# Designing a nanobody against the sensor protein FixL

A single tryptophan sits on a helix at this site on the sensor protein FixL, in a surface assembled from helices, strands and loops.

Target sequence: MASFDHEQLVAVIPDAVIVSGPDGRITFWNAAAERIFGFSAEEAIGQSLDLIIPERQRPAHWNGYEKTMQTGVTRYGTSLLKVPALHKDGSSLSIAFTVALMHDADGTISGIVAVVRDETERWQQDRELRRKLKELQAKVAE

Starting nanobody: EVQLVESGGGLVQAGGSLRLSCVASGIIDDNYYMAWYRQPPGNERDWVATIFSGGTYYADSVKGRFTVSRDNAKNTLYLQMNSLEPEDTATYYCWDGYPDIWGQGTLVTVSS

This is the structural model for those sequences.
């Protein structure tokens, strides 16, 4: 069976692929992550996931992250999660992502991989449509 | 302008219960992150509870006493607070995942 180039696969995937270790520090950051979040891999690797997590989300995020590392189980399975995130320039992003656990050869959890899609444009369009609907509903009620 | 509106606060004796409500700023579904925070008098705003994807998460100080839930059809987030303690006295705020907004909050005062 022919060898598959997993490094190129991850590098060309247009969604972000981010890996973080047991301490929540970033260990992998593909080209899409650079484009979506604005941080280069050099800037991101070694940093806390706080780099892209809005301040008000951090307590809940770390509570869940630490529990997952202790138990070896994520409550989310393959469920899609939708949350805000931070771009390097300070602007807000809307992202959708899934996670999976990574393990070392001895079966110990080595980290969490996230596959992240930027949905900011779609979310902004949905919000604008809701605002216009509200305006039209107010006019009809007159 | 989109606004978060918290309600249901008031004065309650220790051991009592209250249910807080928050009307979200937009249409919500099970996948959106929503949360409750509180600001005790003279202190910084603290995280209380979070709901998304059918899962709920709680700060250690409220676990087992508070329950977060939502009704997507009513566009509303709830916080059921049981076994209230004077240390729960705070202004409570919700967040529906929309950046850079806070509501006015709803004051909860727990008397001893």
């Amino acid at each position: 069976m022919a060898s598959f180039d997993h490094e190129q696969l991850v590098a060309v995937i247009p969604d972000a692929v981010i890996v973080s270790g047991p301490d929540g520090r970033i260990t992998f950051w593909n080209a899409a992550a650079e484009r979506i979040f604005g941080f280069s891999a050099e800037e991101a690797i070694g940093q806390s996931l706080d780099l892209i997590i809005p301040e008000r989300q951090r307590p809940a995020h770390w509570n869940g992250y630490e529990k997952t590392m202790q138990t070896g189980v994520t409550r989310y399975g393959t469920s899609l999660l939708k949350v805000p995130a931070l771009h390097k320039d300070g602007s807000s992003l809307s992202i959708a992502f899934t996670v999976a656990l990574m393990h070392d050869a001895d079966g110990t959890i080595s980290g969490i991989v996230a596959v992240v899609r930027d949905e900011t444009e779609r979310w902004q369009q949905d919000r604008e449509l809701r605002r216009k609907l509200k305006e039209l509903q107010a006019k009809v009620a007159e | 302008e989109v606004q978060l509106v918290e309600s249901g606060g008031g004065l309650v004796q220790a051991g009592g219960s209250l249910r807080l409500s928050c009307v979200a700023s937009g249409i919500i579904d099970d996948n959106y992150y929503m949360a409750w925070y509180r600001q005790p008098p003279g202190n910084e705003r603290d995280w209380v509870a979070t709901i998304f994807s059918g899962g709920t998460y709680y700060a250690d100080s409220v676990k087992g006493r508070f329950t977060v839930s939502r009704d997507n059809a009513k566009n509303t987030l709830y916080l059921q607070m049981n076994s209230l303690e004077p240390e729960d006295t705070a202004t409570y705020y919700c967040w529906d995942g929309y950046p850079d907004i806070w509501g006015q909050g709803t004051l909860v005062t727990v008397s001893s």

All structures and binding outcomes here were computed, and none was measured. Numbering runs sequentially along each chain, without an antibody scheme. Replaced residues belong to the binder, and their contact partners to the target. The starting nanobody was the first lead.

## Trial 1: Asn31Glu

Asn31, in CDR1, packed on Lys82 and shared a backbone hydrogen bond with it. Asn31Glu was predicted to have essentially no effect on binding, and was not kept. Glutamate formed a salt bridge with Lys82, but the pose shifted and binder Asp29 lost its own, so the changes probably cancelled.

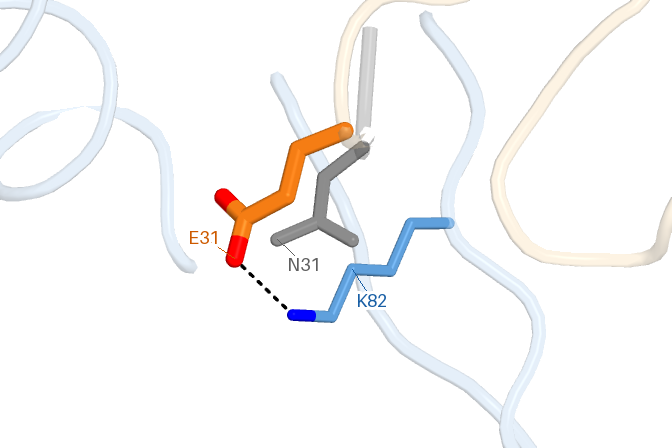
Asn31Glu near Lys82, with the old side chain gray (overlaid on the new pose), the new one orange and target residues blue. Only one of the repeated predictions is pictured each time, with dashes for its possible hydrogen bonds; some don't hold up in repeat predictions, and the text doesn't count them.

## Trial 2: Tyr33Thr

Tyr33, in CDR1, packed on Val83 and hydrogen-bonded to Lys82, backbone to backbone. Relative to the current lead, Tyr33Thr weakened the predicted association and was dropped. No reliable pose emerged; threonine may be too small to substitute for the ring.

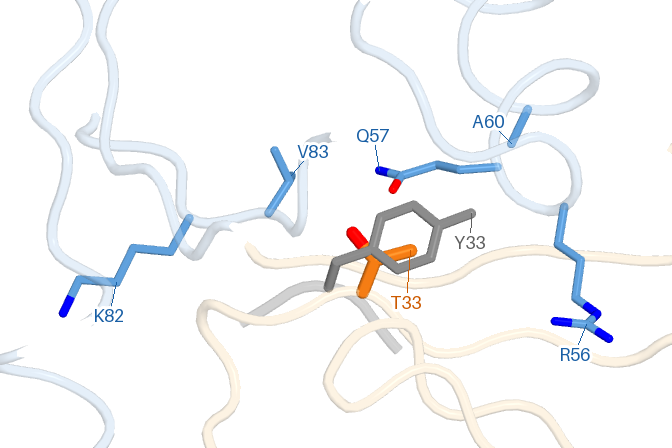
Tyr33Thr with target Arg56, Gln57, Lys82 and Val83.

## Trial 3: Ile101Asp

Ile101, in CDR3, made a backbone hydrogen bond to Arg56. Our model estimated that Ile101Asp diminished binding, so the lead stood. The pose was uncertain, leaving the loss unexplained.

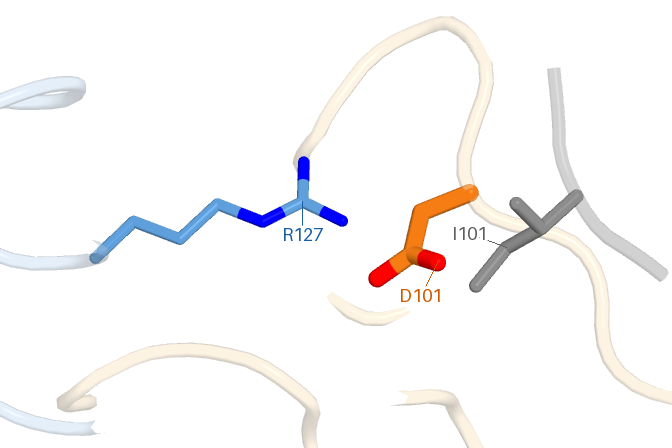
Ile101Asp with target Arg127.

## Trial 4: Thr50Val/Trp95Glu/Gly97Phe

Thr50, in CDR2, grazed Ala60. In CDR3, Trp95 packed on Arg56, Gln57 and Pro84, while Gly97 brushed Pro84. Thr50Val/Trp95Glu/Gly97Phe was predicted to leave binding about the same, and was set aside.

Val50 packed on Ala60, Glu95 salt-bridged Arg56, and Phe97 lay against Trp123 and nearby strand residues. Binder Ile101 lost its bond to Arg56, however, and gains may have balanced losses.

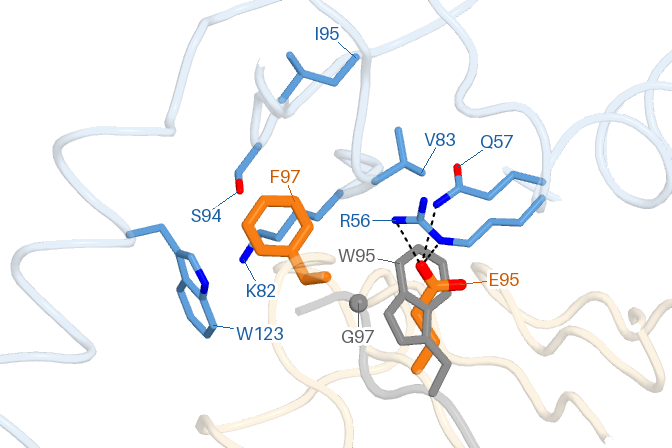
Gly97Phe and Trp95Glu with target Arg56, Gln57, Val83 and Trp123.

## Trial 5: Tyr33Val

Valine was tried in place of the CDR1 ring that rested on Val83. Relative to the current lead, Tyr33Val weakened the modelled association and was discarded. Again no dependable pose was found, suggesting that hydrophobicity alone could not replace the ring.

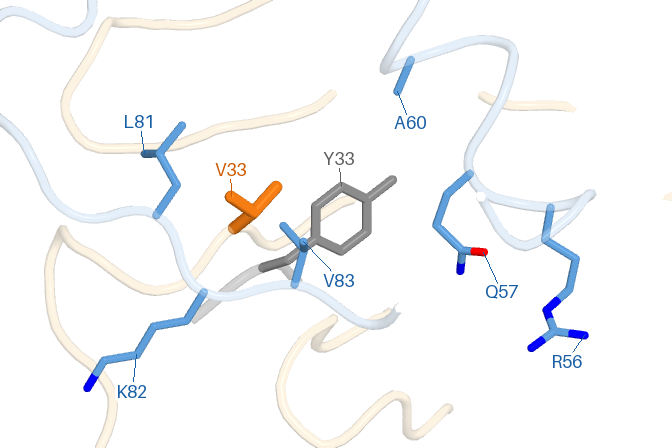
Tyr33Val with target Gln57, Lys82 and Val83.

## Trial 6: Gly26Glu

Gly26, in CDR1, lightly touched Arg130. Our model estimated that Gly26Glu diminished binding, and glycine stayed. An acid might seem suited to an arginine-rich helix, but without a trustworthy pose the cause remained unclear.

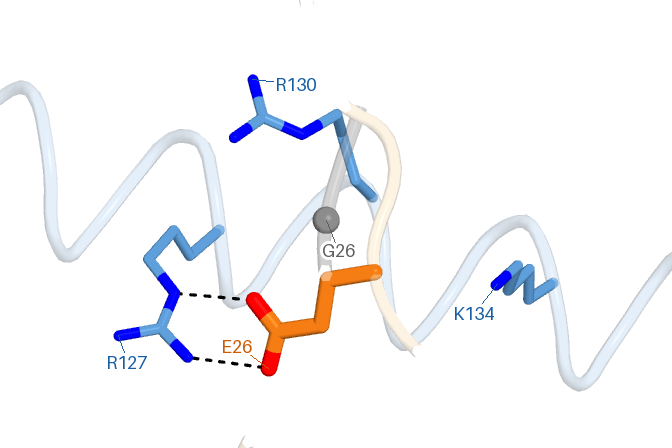
Gly26Glu with target Arg127, Arg130 and Lys134.

## Trial 7: Tyr57Glu

Tyr57, in CDR2, packed on the loop residues Arg75 and Tyr76. Tyr57Glu was predicted to improve binding, and this design became the current lead.

Glutamate salt-bridged Lys67 and Arg75 and hydrogen-bonded to Asn63 and Tyr76, so a carboxylate probably suited this basic, polar patch better than a ring. The pose also shifted, giving binder Ala24 and Ile27 backbone hydrogen bonds to Lys134 and Arg130, respectively.

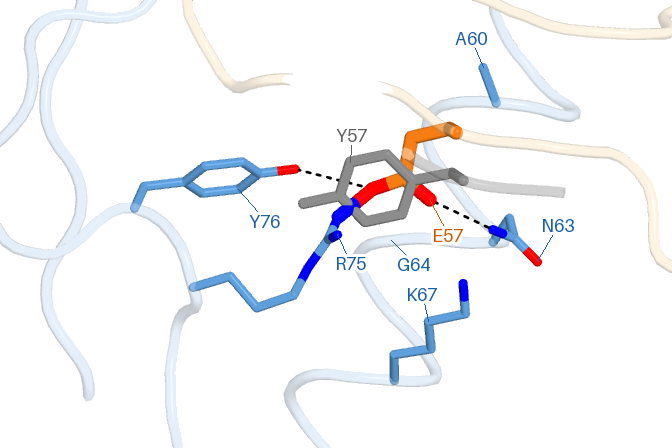
Tyr57Glu with target Asn63, Lys67, Arg75 and Tyr76.

## Trial 8: Gly54His

Gly54, in CDR2, skimmed Tyr76 and Leu81. Relative to the current lead, Gly54His weakened the predicted association and was not kept. Histidine packed on Ser79, but binder Ala24 and Ile27 lost their new backbone bonds. The added bulk may have nudged the nanobody away from that helix.

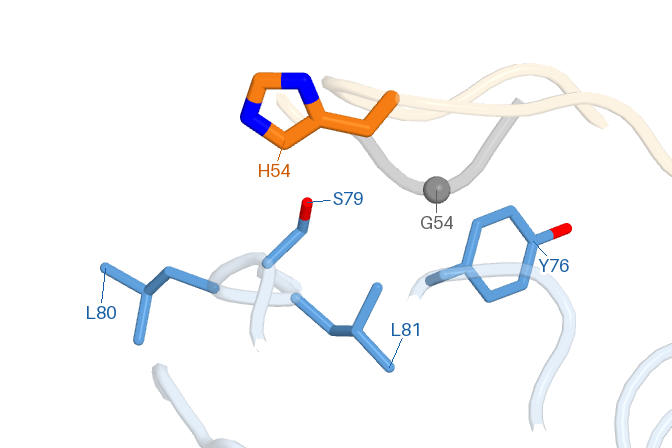
Gly54His with target Tyr76, Ser79 and Leu81.

## Trial 9: Tyr33Leu/Glu57Tyr/Tyr98Asp

Tyr33 now packed on Gln57, Val83 and Pro84, and Glu57 bridged Lys67 and Arg75. Tyr98, in CDR3, lay against Ser92, Trp123 and Arg127. Our model estimated that Tyr33Leu/Glu57Tyr/Tyr98Asp greatly diminished binding, so the lead stood.

No reliable pose emerged. Undoing Tyr57Glu probably contributed, but the costs of losing the two rings could not be separated.

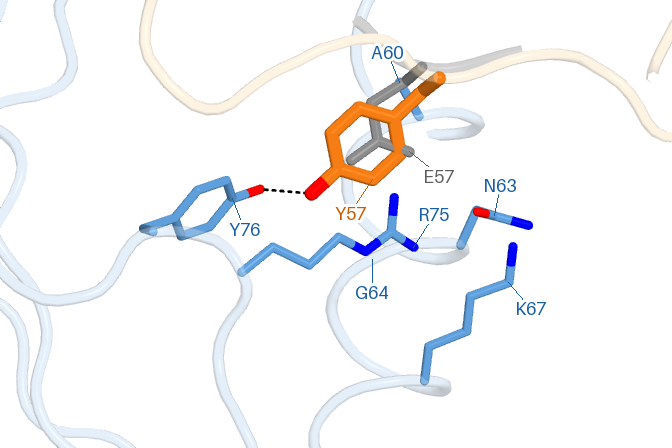
Glu57Tyr with target Asn63, Lys67, Arg75 and Tyr76.

## Trial 10: Ile27Ser/Tyr33Thr/Tyr98Phe

Ile27, in CDR1, packed on Arg130, Leu133 and Lys134, while Tyr33 rested on Val83 and Pro84, and Tyr98 on Trp123. Ile27Ser/Tyr33Thr/Tyr98Phe was predicted to weaken binding and was dropped.

In a shifted pose, Ser27 only hydrogen-bonded to Arg130. Thr33 bonded to the Lys82 backbone but lost Gln57 and Pro84, and Phe98 stayed on Trp123 and Arg127. Reduced packing was a plausible cause, though no single replacement could be blamed.

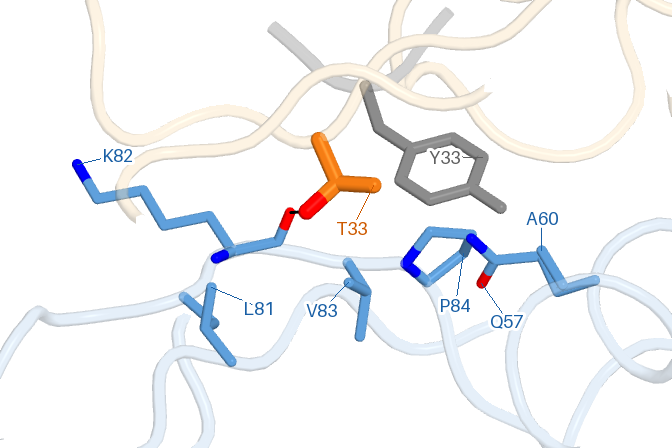
Tyr33Thr with target Gln57, Lys82, Val83 and Pro84.

## Trial 11: Gly26Asp

Gly26 now grazed Arg130, Arg131 and Lys134. Relative to the current lead, Gly26Asp greatly strengthened the predicted association and was carried forward.

Aspartate salt-bridged Arg127 and Arg131, apparently outweighing the loss of backbone bonds from binder Ala24 and Ile27. Since glutamate had fared poorly here, charge alone was not the explanation. The shorter side chain, or the pose that followed Tyr57Glu, may have made the difference.

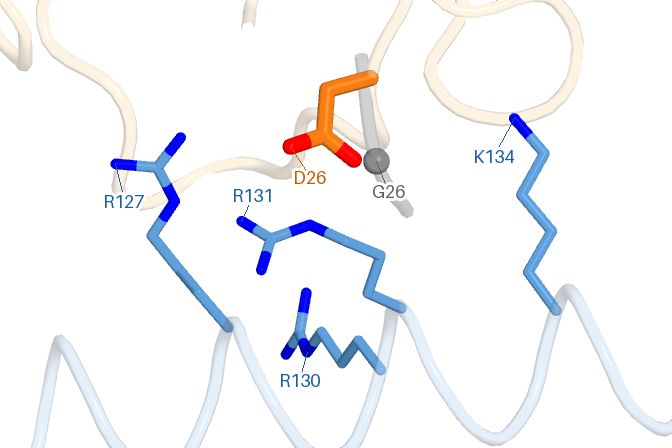
Gly26Asp with target Arg127, Arg130 and Arg131.

## Trial 12: Asn31Glu

In this lead, Asn31 simply packed on Lys82. Our model estimated that Asn31Glu did not appreciably change binding, and asparagine stayed. Glutamate added salt bridges to Lys82 and Arg122, but such pairs can yield little when they must displace water from charged groups.

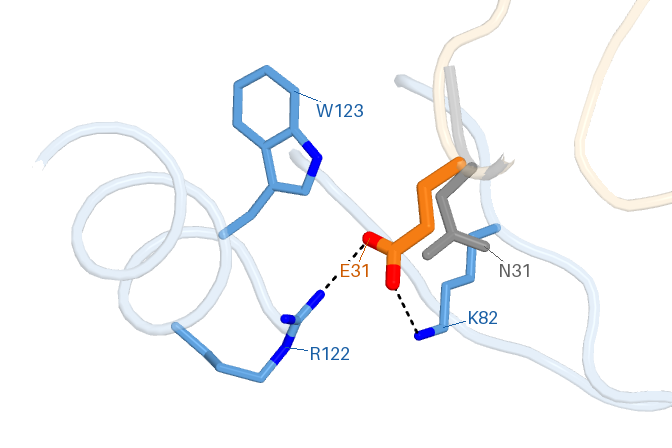
Asn31Glu with target Lys82, Arg122 and Trp123.

## Trial 13: Asn31Glu/Pro99Arg/Asp100Glu

Asn31 still lay on Lys82. In CDR3, Pro99 brushed Arg127 and Asp100 salt-bridged Arg56. Asn31Glu/Pro99Arg/Asp100Glu was predicted to improve binding, and all three replacements entered the current lead.

Glu31 packed on Lys82 and Trp123 and salt-bridged Lys82 and Arg127, despite the nearby like charge of target Asp126. Arg99 made no lasting contact, and Glu100 hydrogen-bonded to Ser92. As Asn31Glu alone had been neutral, the CDR3 changes may have helped directly or by repositioning it.

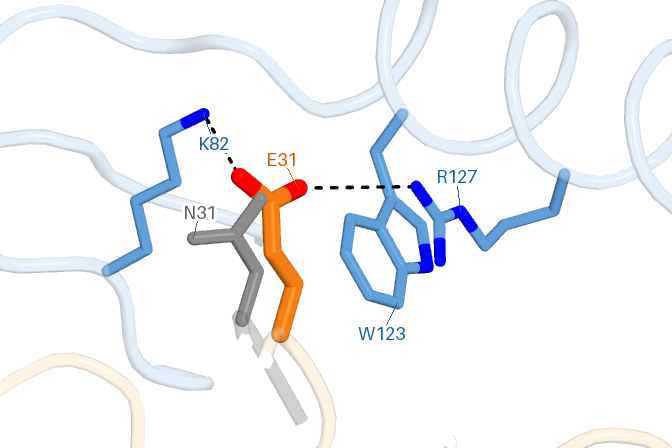
Asn31Glu with target Lys82, Trp123 and Arg127.

## Trial 14: Glu31Asn

This replacement restored asparagine where Glu31 bridged Lys82 and Arg127. Relative to the current lead, Glu31Asn greatly weakened the predicted association, so glutamate stayed.

Asparagine hydrogen-bonded to Lys82 and packed on Trp123, but both salt bridges vanished, as did the bond from binder Glu100 to Ser92. The reversal isolated Glu31, whose charge appeared to matter greatly alongside the altered CDR3.

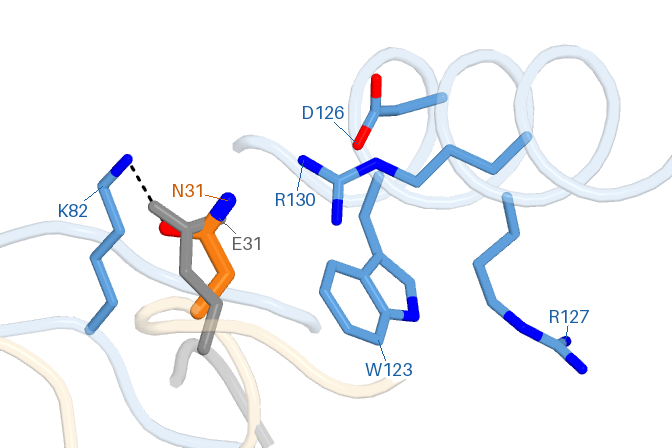
Glu31Asn with target Lys82, Trp123, Asp126 and Arg127.

## Trial 15: Tyr32Leu/Ser53Leu/Tyr98Phe

Tyr32, in CDR1, packed on Trp123 and Arg127, and Ser53, in CDR2, hydrogen-bonded to the Lys82 backbone. Tyr98 bonded to the Val83 backbone and packed on Val83, Pro84 and Trp123. Our model estimated that Tyr32Leu/Ser53Leu/Tyr98Phe diminished binding, and it was discarded.

Leu53 packed on Lys82 with a backbone bond, but Leu32 scarcely reached Trp123. Phe98 kept its packing without the hydrogen bond. Either tyrosine's loss could have been responsible.

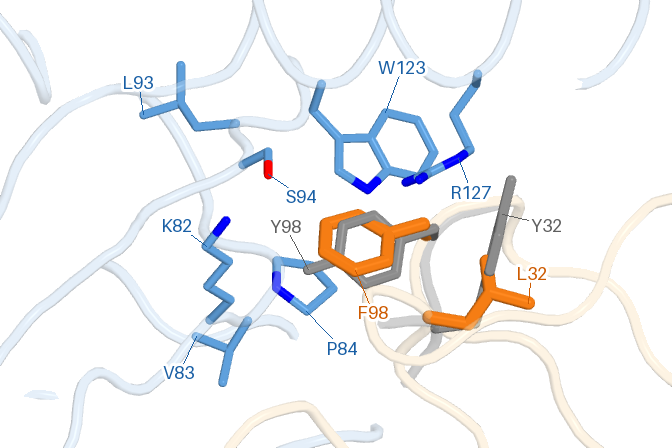
Tyr98Phe and Tyr32Leu with target Val83, Pro84, Trp123 and Arg127.

## Trial 16: Trp95Tyr

Trp95, in CDR3, now packed only on Arg56. Trp95Tyr was predicted to have little or no effect on binding, and was not adopted. Tyrosine packed on the same arginine, suggesting that either ring could serve.

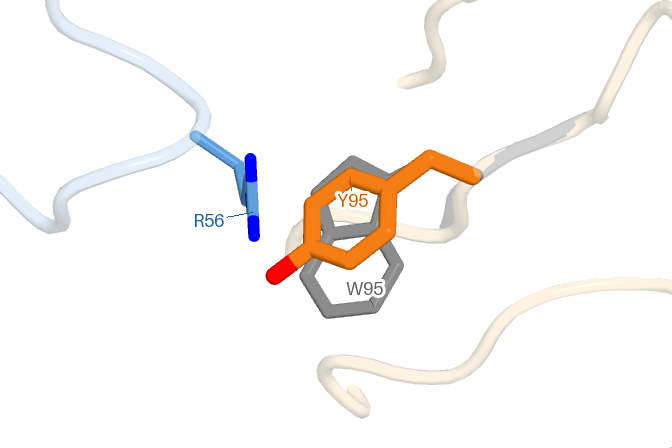
Trp95Tyr with target Arg56.

## The final design and what FixL favors

The best design came from trial 13 and carried Gly26Asp/Asn31Glu/Tyr57Glu/Pro99Arg/Asp100Glu. It had a confidently modelled interface and was predicted to bind far better than the starting nanobody.

Final nanobody: EVQLVESGGGLVQAGGSLRLSCVASDIIDDEYYMAWYRQPPGNERDWVATIFSGGTEYADSVKGRFTVSRDNAKNTLYLQMNSLEPEDTATYYCWDGYREIWGQGTLVTVSS

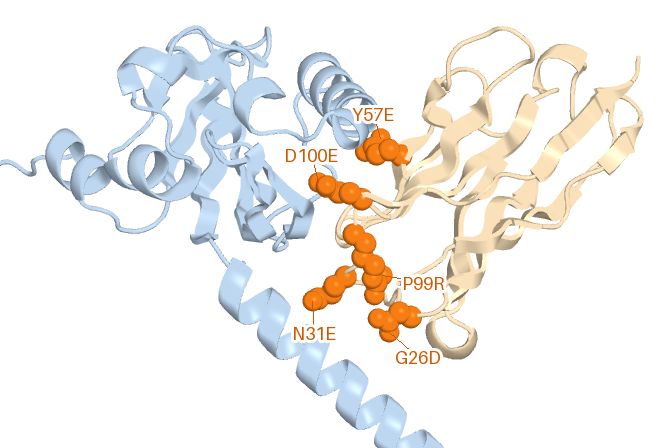
The final complex, with the target pale blue, the binder pale orange and side chains that differ from the start as orange spheres.

The predictions favored well-placed acids facing the target's basic patches: binder Glu57 at Arg75, and binder Glu31 between Lys82 and Arg127 when accompanied by the CDR3 changes. They also favored aspartate at binder position 26, although in the final model it was binder Asp29 that bridged Arg127 and Arg130.

Aromatic side chains carried much of the modelled packing. Binder Tyr33 covered Val83 and Pro84, Tyr32 and Tyr98 met Trp123, and Trp95 or tyrosine lay on Arg56. The untested framework residues Tyr37 and Trp102 also packed on Arg56, and Trp47 on Pro59, Ala60 and Asn63.

The predictions argued against smaller side chains at binder position 33, histidine at 54 and aspartate at 101, and less firmly against replacing Tyr32 or Tyr98. Negative charge added indiscriminately was not favored, since an acid's predicted value depended on its placement and on the rest of the design.